Interviewer: The target is microtubule-associated proteins 1A/1B light chain 3C.

Its sequence is: MKLYEVKAEASRQQEVANIRSKFPNKIPVVVERYAKESTLPVLDKTKFLVPQELTMSQFVTILRNRMQLQSTMSFYLLVNNRSLVSLSRPLSEVYRECRDDDGFLYVTYASQEVFG

The starting minibinder is: SEEKEEEAVKNGGGGFNSKDWVVFNPRTTKILIALILLKNKYFDSLPKKLKKKYEKQFKKLQNLLNDSETLKEARQAAKEYAKLLKAVKKEQQ

Backbone model:
Amino acid sequence: MKLYEVKAEASRQQEVANIRSKFPNKIPVVVERYAKESTLPVLDKTKFLVPQELTMSQFVTILRNRMQLQSTMSFYLLVNNRSLVSLSRPLSEVYRECRDDDGFLYVTYASQEVFG
Amino acid sequence: SEEKEEEAVKNGGGGFNSKDWVVFNPRTTKILIALILLKNKYFDSLPKKLKKKYEKQFKKLQNLLNDSETLKEARQAAKEYAKLLKAVKKEQQ
Repeated sequence: MKLYEVKAEASRQQEVANIRSKFPNKIPVVVERYAKESTLPVLDKTKFLVPQELTMSQFVTILRNRMQLQSTMSFYLLVNNRSLVSLSRPLSEVYRECRDDDGFLYVTYASQEVFG
Repeated sequence: SEEKEEEAVKNGGGGFNSKDWVVFNPRTTKILIALILLKNKYFDSLPKKLKKKYEKQFKKLQNLLNDSETLKEARQAAKEYAKLLKAVKKEQQ
């Protein structure tokens, strides 16, 4: 479930349209903690504008650092709250294939692999 | 260009509210990732006692890097981060 869905879809679509117009080479990403997660911290901000060439691995590195995680802490990113993606893929590719209809890419983080 | 993007973030123009977003600049992000990887190499392997010695300073510098809006700000924060990493590396001698 996307926390950001509380806002009307038209409002989210307009926000993305404005952002894409101003930053055409960046990917708008909503980053949320998995609903059943009990170990990883909640981020202070959930909306990220990232360079389109950034790989998923590099994005994981940035998020881990922002959460100040020890190197031994498990950390997984799920796209659309359901699937792991190859860490070598650039965000531009993941965005093209997996963006929501409202224009955001929704990403969920968890400390354990989650397969429903 | 990066310069135009930095100005847009600072000015908040076009209905964009930078307060609600974490914005990554390509060159600034490259610097941050390189420093994170170096920290992982030298700091994360330290004994717990030594980690406590430097932990607060690293946290402060990480926040400065994360919040940097210009390449100039990012380079200054990276310079101080590198000094701290050099000090940590000497602990291993």

Designer: Every structure and outcome here is a computed prediction, and none is measured.

Interviewer: The first mutant changes the binder from G to Q at position 14 and L to I at position 37. What happens?

Designer: It is predicted to bind better and becomes the working design. In the binder's loop, G14 grazes target N18 and K22, whereas Q14 has no lasting contact. On helix 2, I37 brushes target T61, which L37 does not. Elsewhere, binder W21 gains a hydrogen bond to target E15. The new side chains touch too little to explain the gain, and neither can be credited alone.

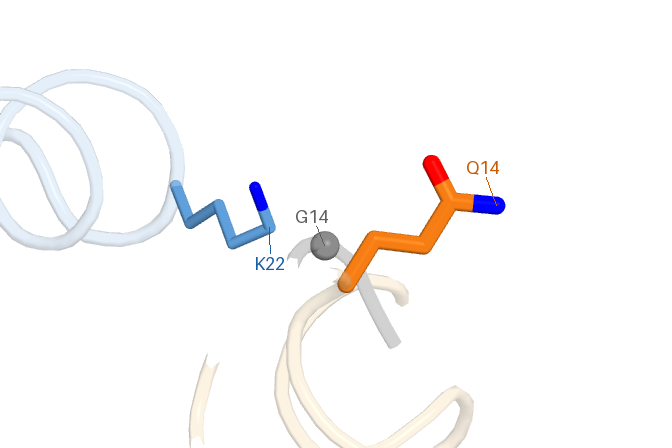
G to Q at position 14 with target K22, showing the old side chain in gray, the new in orange and target residues in blue. Dashes in these pictures mark polar contacts in a single prediction; some don't hold up in repeat predictions, and the text doesn't count them.

Interviewer: What about V to Q at position 22?

Designer: That is predicted to be tolerated, with no gain, so V22 stays. Both residues pair the binder's strand with target K47 and L49 through backbone hydrogen bonds, and both lie against target F48 and R66. Glutamine trades contact with target K45 for a hydrogen bond to R66. The preserved backbone pairing may be what counts.

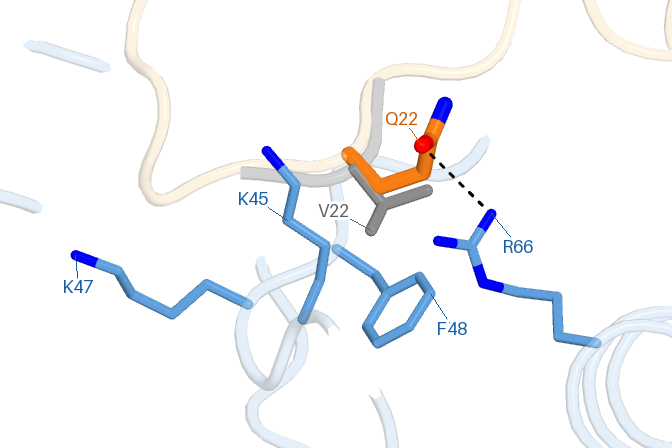
V to Q at position 22, with target K45, K47, F48 and R66.

Interviewer: And S to A at position 18?

Designer: The modelled interaction is about the same. Either loop residue only skims target K45, so the serine hydroxyl seems to contribute little. The working design keeps S18.

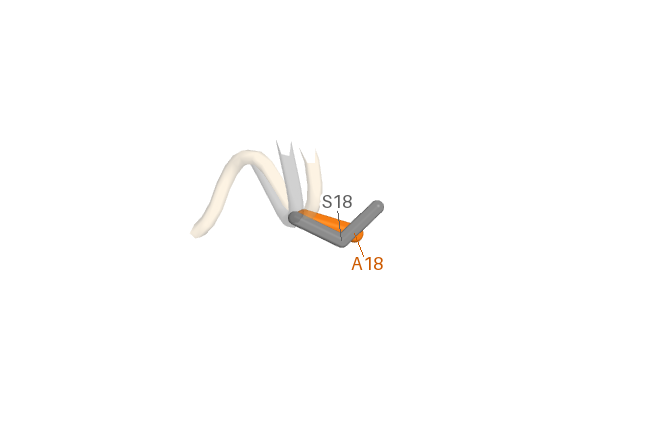
S to A at position 18, with no target residue close enough to draw.

Interviewer: How does Q to D at position 14 fare?

Designer: It is predicted to be harmless, but is not carried forward. Glutamine has no stable partner, and aspartate only brushes target N18, apparently too lightly to matter.

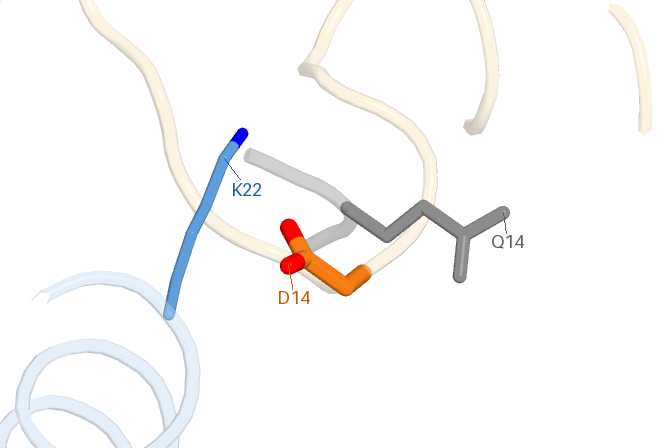
Q to D at position 14, with target K22.

Interviewer: Next come F to Y at position 16 and F to D at position 24.

Designer: This mutant is predicted to bind worse and is dropped. Binder F16 rests on target I19, F23 and L49, while tyrosine keeps only I19. On the binder's strand, D24 retains the backbone hydrogen bonds to target K26 and L49 but loses the ring's contacts with F48 and I62. A short, charged side chain probably suits that hydrophobic surface poorly, though either change could contribute.

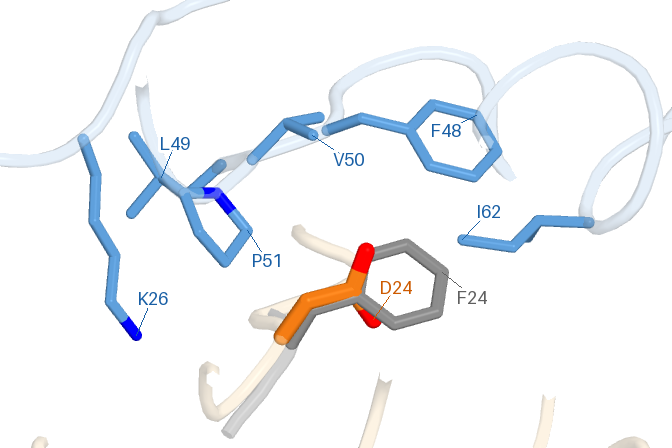
F to D at position 24, with target K26, F48, L49, V50, P51 and I62.

Interviewer: What do E to D at position 5 and A to D at position 8 do?

Designer: Predicted binding holds level, and neither is adopted. Both sit on helix 1, without persistent target contact in either the working design or the mutant, so there seems little to disturb.

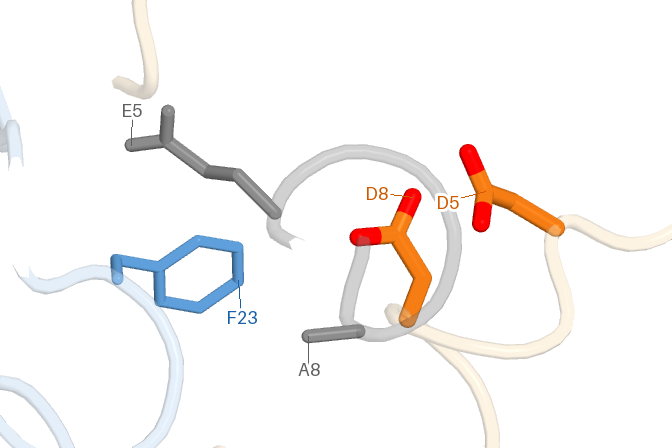
E to D at position 5 and A to D at position 8, with target F23 and the old binder laid onto the new pose.

Interviewer: And F to Q at position 16 with F to L at position 24?

Designer: The modelled interaction gets weaker, so both phenylalanines stay. Polar Q16 gives up the binder loop's hold on target I19, F23 and L49. Binder L24 loses target F48, but keeps P51 and I62 and adds V50 and F59. Since leucine remains well surrounded, I suspect position 16, although this pair cannot separate the two.

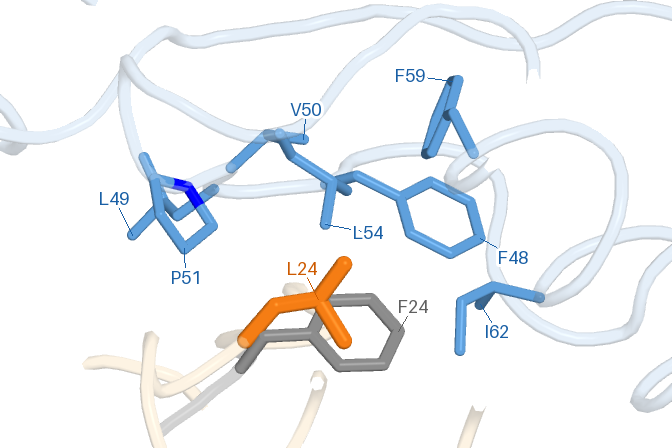
F to L at position 24, with target F48, L49, V50, P51, L54, F59 and I62.

Interviewer: What about Q to F at position 14 with K to G at position 30?

Designer: Together they are predicted to be tolerated, and the working design stands. Like glutamine, F14 finds no steady partner, while glycine removes a faint contact between helix 2 and target Q58. The pose shifts: binder N17 gains a hydrogen bond to target R66, and binder F16 leaves target I19. These effects may offset each other.

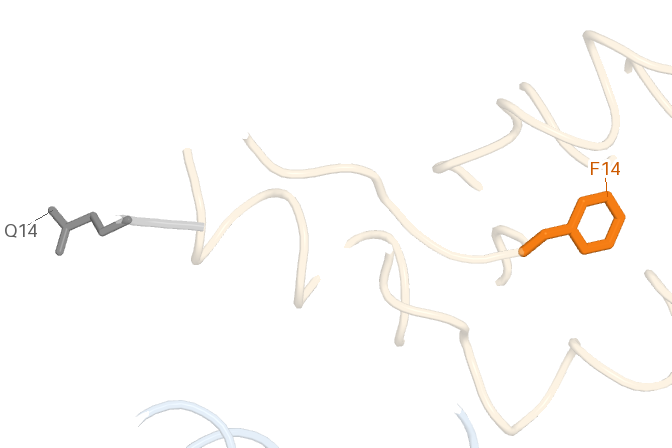
Q to F at position 14, with the old binder laid onto the new pose and no target residue close enough to draw.

Interviewer: How about F to V at position 24, on its own?

Designer: That is predicted to be damaging, and F24 stays. Valine preserves the backbone hydrogen bonds and touches target V50 and P51, but loses F48 and I62. It is hydrophobic and well suited to strands, so the likely problem is length: it cannot reach far enough into the pocket toward target I62.

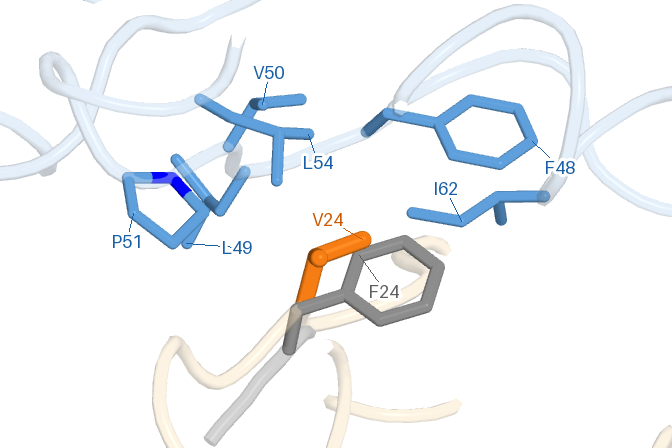
F to V at position 24, with target F48, L49, V50, P51, L54 and I62.

Interviewer: And F to L at position 16?

Designer: The change is predicted to be harmless, though it is not kept. Leucine loses target L49 but still covers I19 and F23. This suggests that the patch accepts a sizeable hydrophobic side chain without needing an aromatic ring.

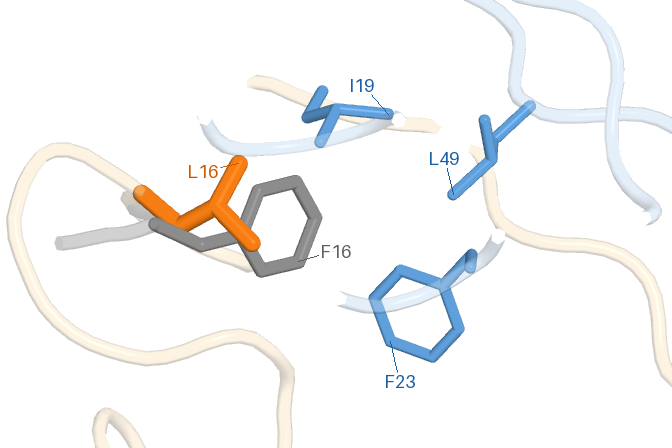
F to L at position 16, with target I19, F23 and L49.

Interviewer: What if Q to D at position 14 comes with K to Q at position 51?

Designer: Predicted binding is much the same, so neither is taken up. Binder D14 again grazes target N18. On helix 3, Q51 turns the lysine's faint contact with target Q70 into a hydrogen bond, while binder W21 loses its bond to target E15. An added polar contact need not bring a net gain.

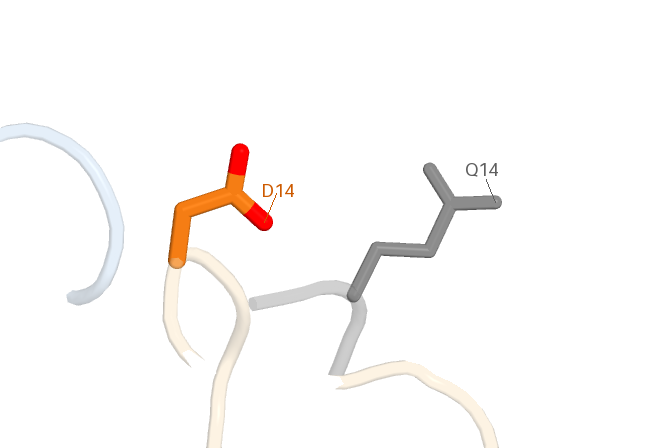
Q to D at position 14, with the old binder overlaid on the new pose and no target residue near enough to show.

Interviewer: Next are V to A at position 9 and F to I at position 16.

Designer: The modelled interaction hardly moves, and the working design is unchanged. Position 9 on helix 1 has no lasting contact before or after. Isoleucine behaves like leucine at position 16, keeping target I19 and F23 while losing L49, which supports the idea that hydrophobic coverage matters there.

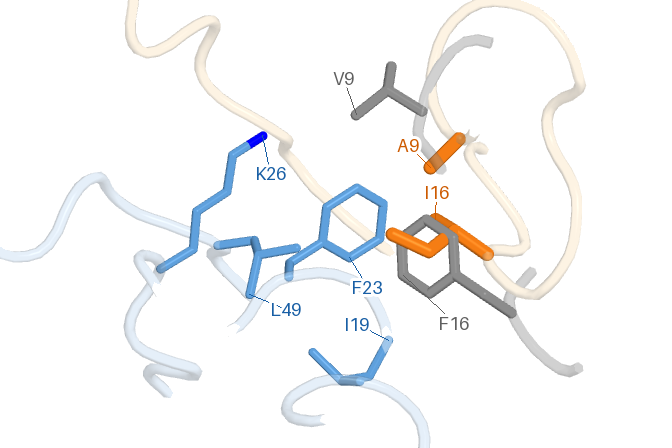
F to I at position 16 and V to A at position 9, with target I19, F23, K26 and L49.

Interviewer: What does D to S at position 20 do?

Designer: It is predicted to be helpful, and S20 joins Q14 and I37 in the working design. In the loop leading into the binder's strand, aspartate only skims target K45 and K47, whereas serine forms a hydrogen bond with K47. A well-placed hydroxyl may be worth more than a negative charge loosely near lysines. Other contacts also rearrange and may contribute: target K26 gains a salt bridge with binder E5 and a hydrogen bond with binder N25.

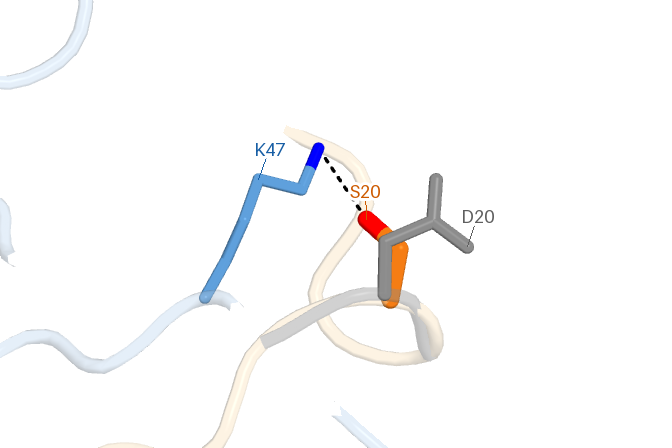
D to S at position 20, with target K47.

Interviewer: And P to V at position 26?

Designer: It is predicted to be neutral, so proline remains. At the start of helix 2, both residues lean on target P51, and valine also reaches E53. Meanwhile, binder W21 loses its hydrogen bond to target E15, which may cancel any benefit.

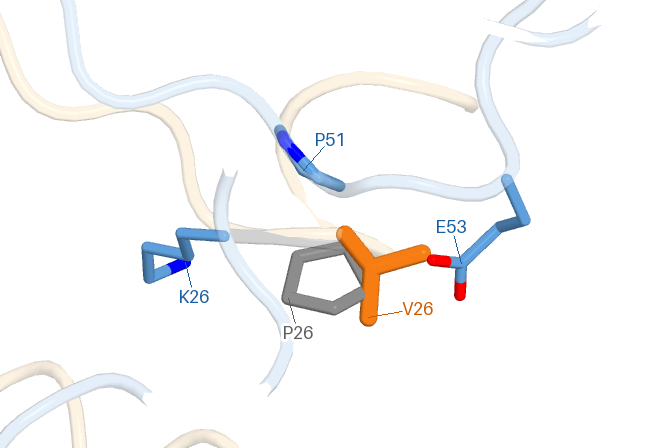
P to V at position 26, with target K26, P51 and E53.

Interviewer: How does F to W at position 24 fare?

Designer: Tryptophan is predicted to be tolerated, but does not replace F24. It keeps the backbone hydrogen bonds and the contacts with target F48, V50, P51 and I62, and adds L54 and F59. The pocket seems to have room for more bulk without rewarding it.

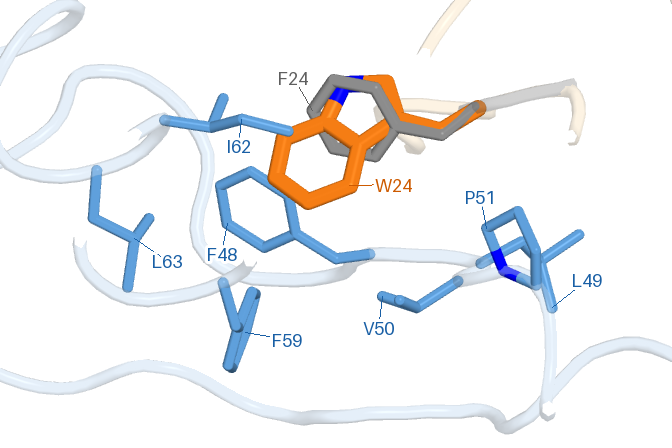
F to W at position 24, with target F48, L49, V50, P51, F59, I62 and L63.

Interviewer: What about I to V at position 36?

Designer: The mutant is predicted to bind about as well, and I36 stays. Either side chain on helix 2 sits against target T61 and N65, so isoleucine's extra carbon appears dispensable.

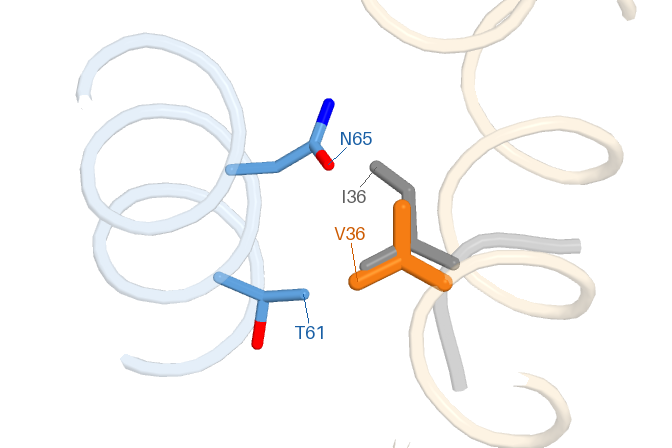
I to V at position 36, with target T61 and N65.

Interviewer: And N to Y at position 25?

Designer: There is no clear change in predicted binding, so it is set aside. The binder's strand loses the asparagine's hydrogen bond to target K26, and tyrosine only brushes K26 and P51. That side-chain bond does not seem essential.

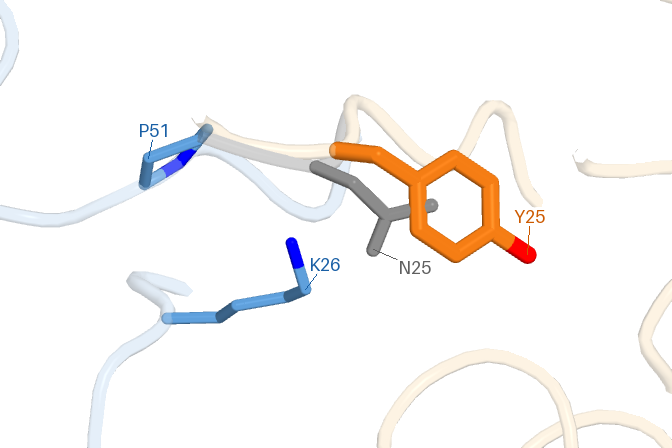
N to Y at position 25, with target K26 and P51.

Interviewer: What happens with F to L at position 24 and N to M at position 25?

Designer: The modelled interaction gets stronger, and both enter the working design. Leucine keeps the backbone hydrogen bonds and the contacts with target V50, P51 and I62, while exchanging F48 for F59. Methionine gives up the hydrogen bond to target K26 and lightly touches K26 and P51. On helix 2, binder T29 now meets target L54, and binder I33 meets target T61. Leucine may let that helix settle more snugly, but neither change is isolated. The earlier loss with L24 now points more toward its partner Q16, although the surrounding sequence differs too.

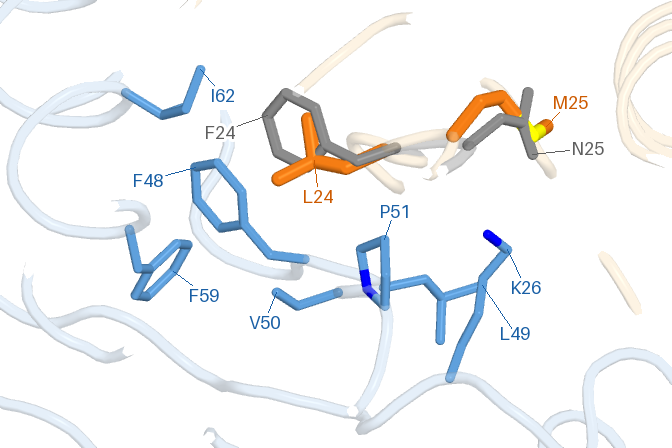
F to L at position 24 and N to M at position 25, with target K26, F48, L49, V50, P51, F59 and I62.

Interviewer: Which design comes out best overall?

Designer: That one, carrying Q14, S20, L24, M25 and I37. It is predicted to bind far better than the start, and its interface is modelled with confidence.

Its sequence is: SEEKEEEAVKNGGQGFNSKSWVVLMPRTTKILIALIILKNKYFDSLPKKLKKKYEKQFKKLQNLLNDSETLKEARQAAKEYAKLLKAVKKEQQ

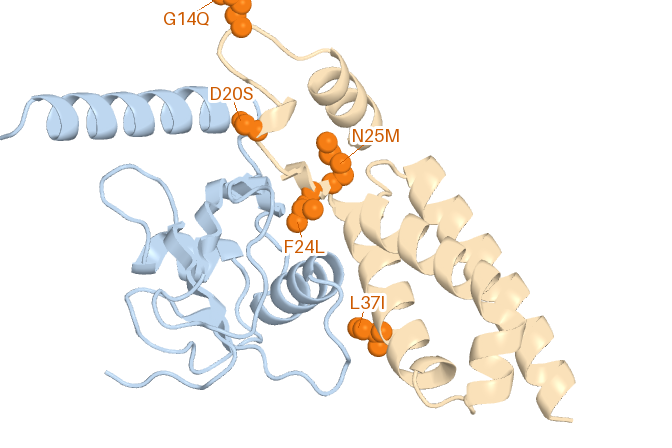
The whole final complex, with the target in pale blue, the binder in pale orange and side chains that differ from the start as orange spheres.

Interviewer: So what does this target want from a binder?

Designer: The predictions favor a short strand that pairs its backbone with target K47 and L49 through binder positions 22 and 24, with hydrophobic anchors at either end. One is binder W21, nestled among target I19, P28, L49 and F104, though no mutant tests it. The other is position 24, where the favored side chains are hydrophobic and long enough to reach target I62: leucine, phenylalanine or tryptophan.

Around that core, they favor phenylalanine, leucine or isoleucine at binder position 16 to cover target I19 and F23, and serine over aspartate at position 20, beside target K47. Binder T29, I33 and I36 extend the interface over target L54 and the helix bearing T61, I62 and N65. Binder positions 14, 18 and 25 appear permissive.

The predictions argue against valine at position 24 and, less certainly because those changes come in pairs, against aspartate there or glutamine or tyrosine at position 16. They favor keeping the hydrophobic patches covered, while extra bulk or another hydrogen bond at the rim often adds nothing.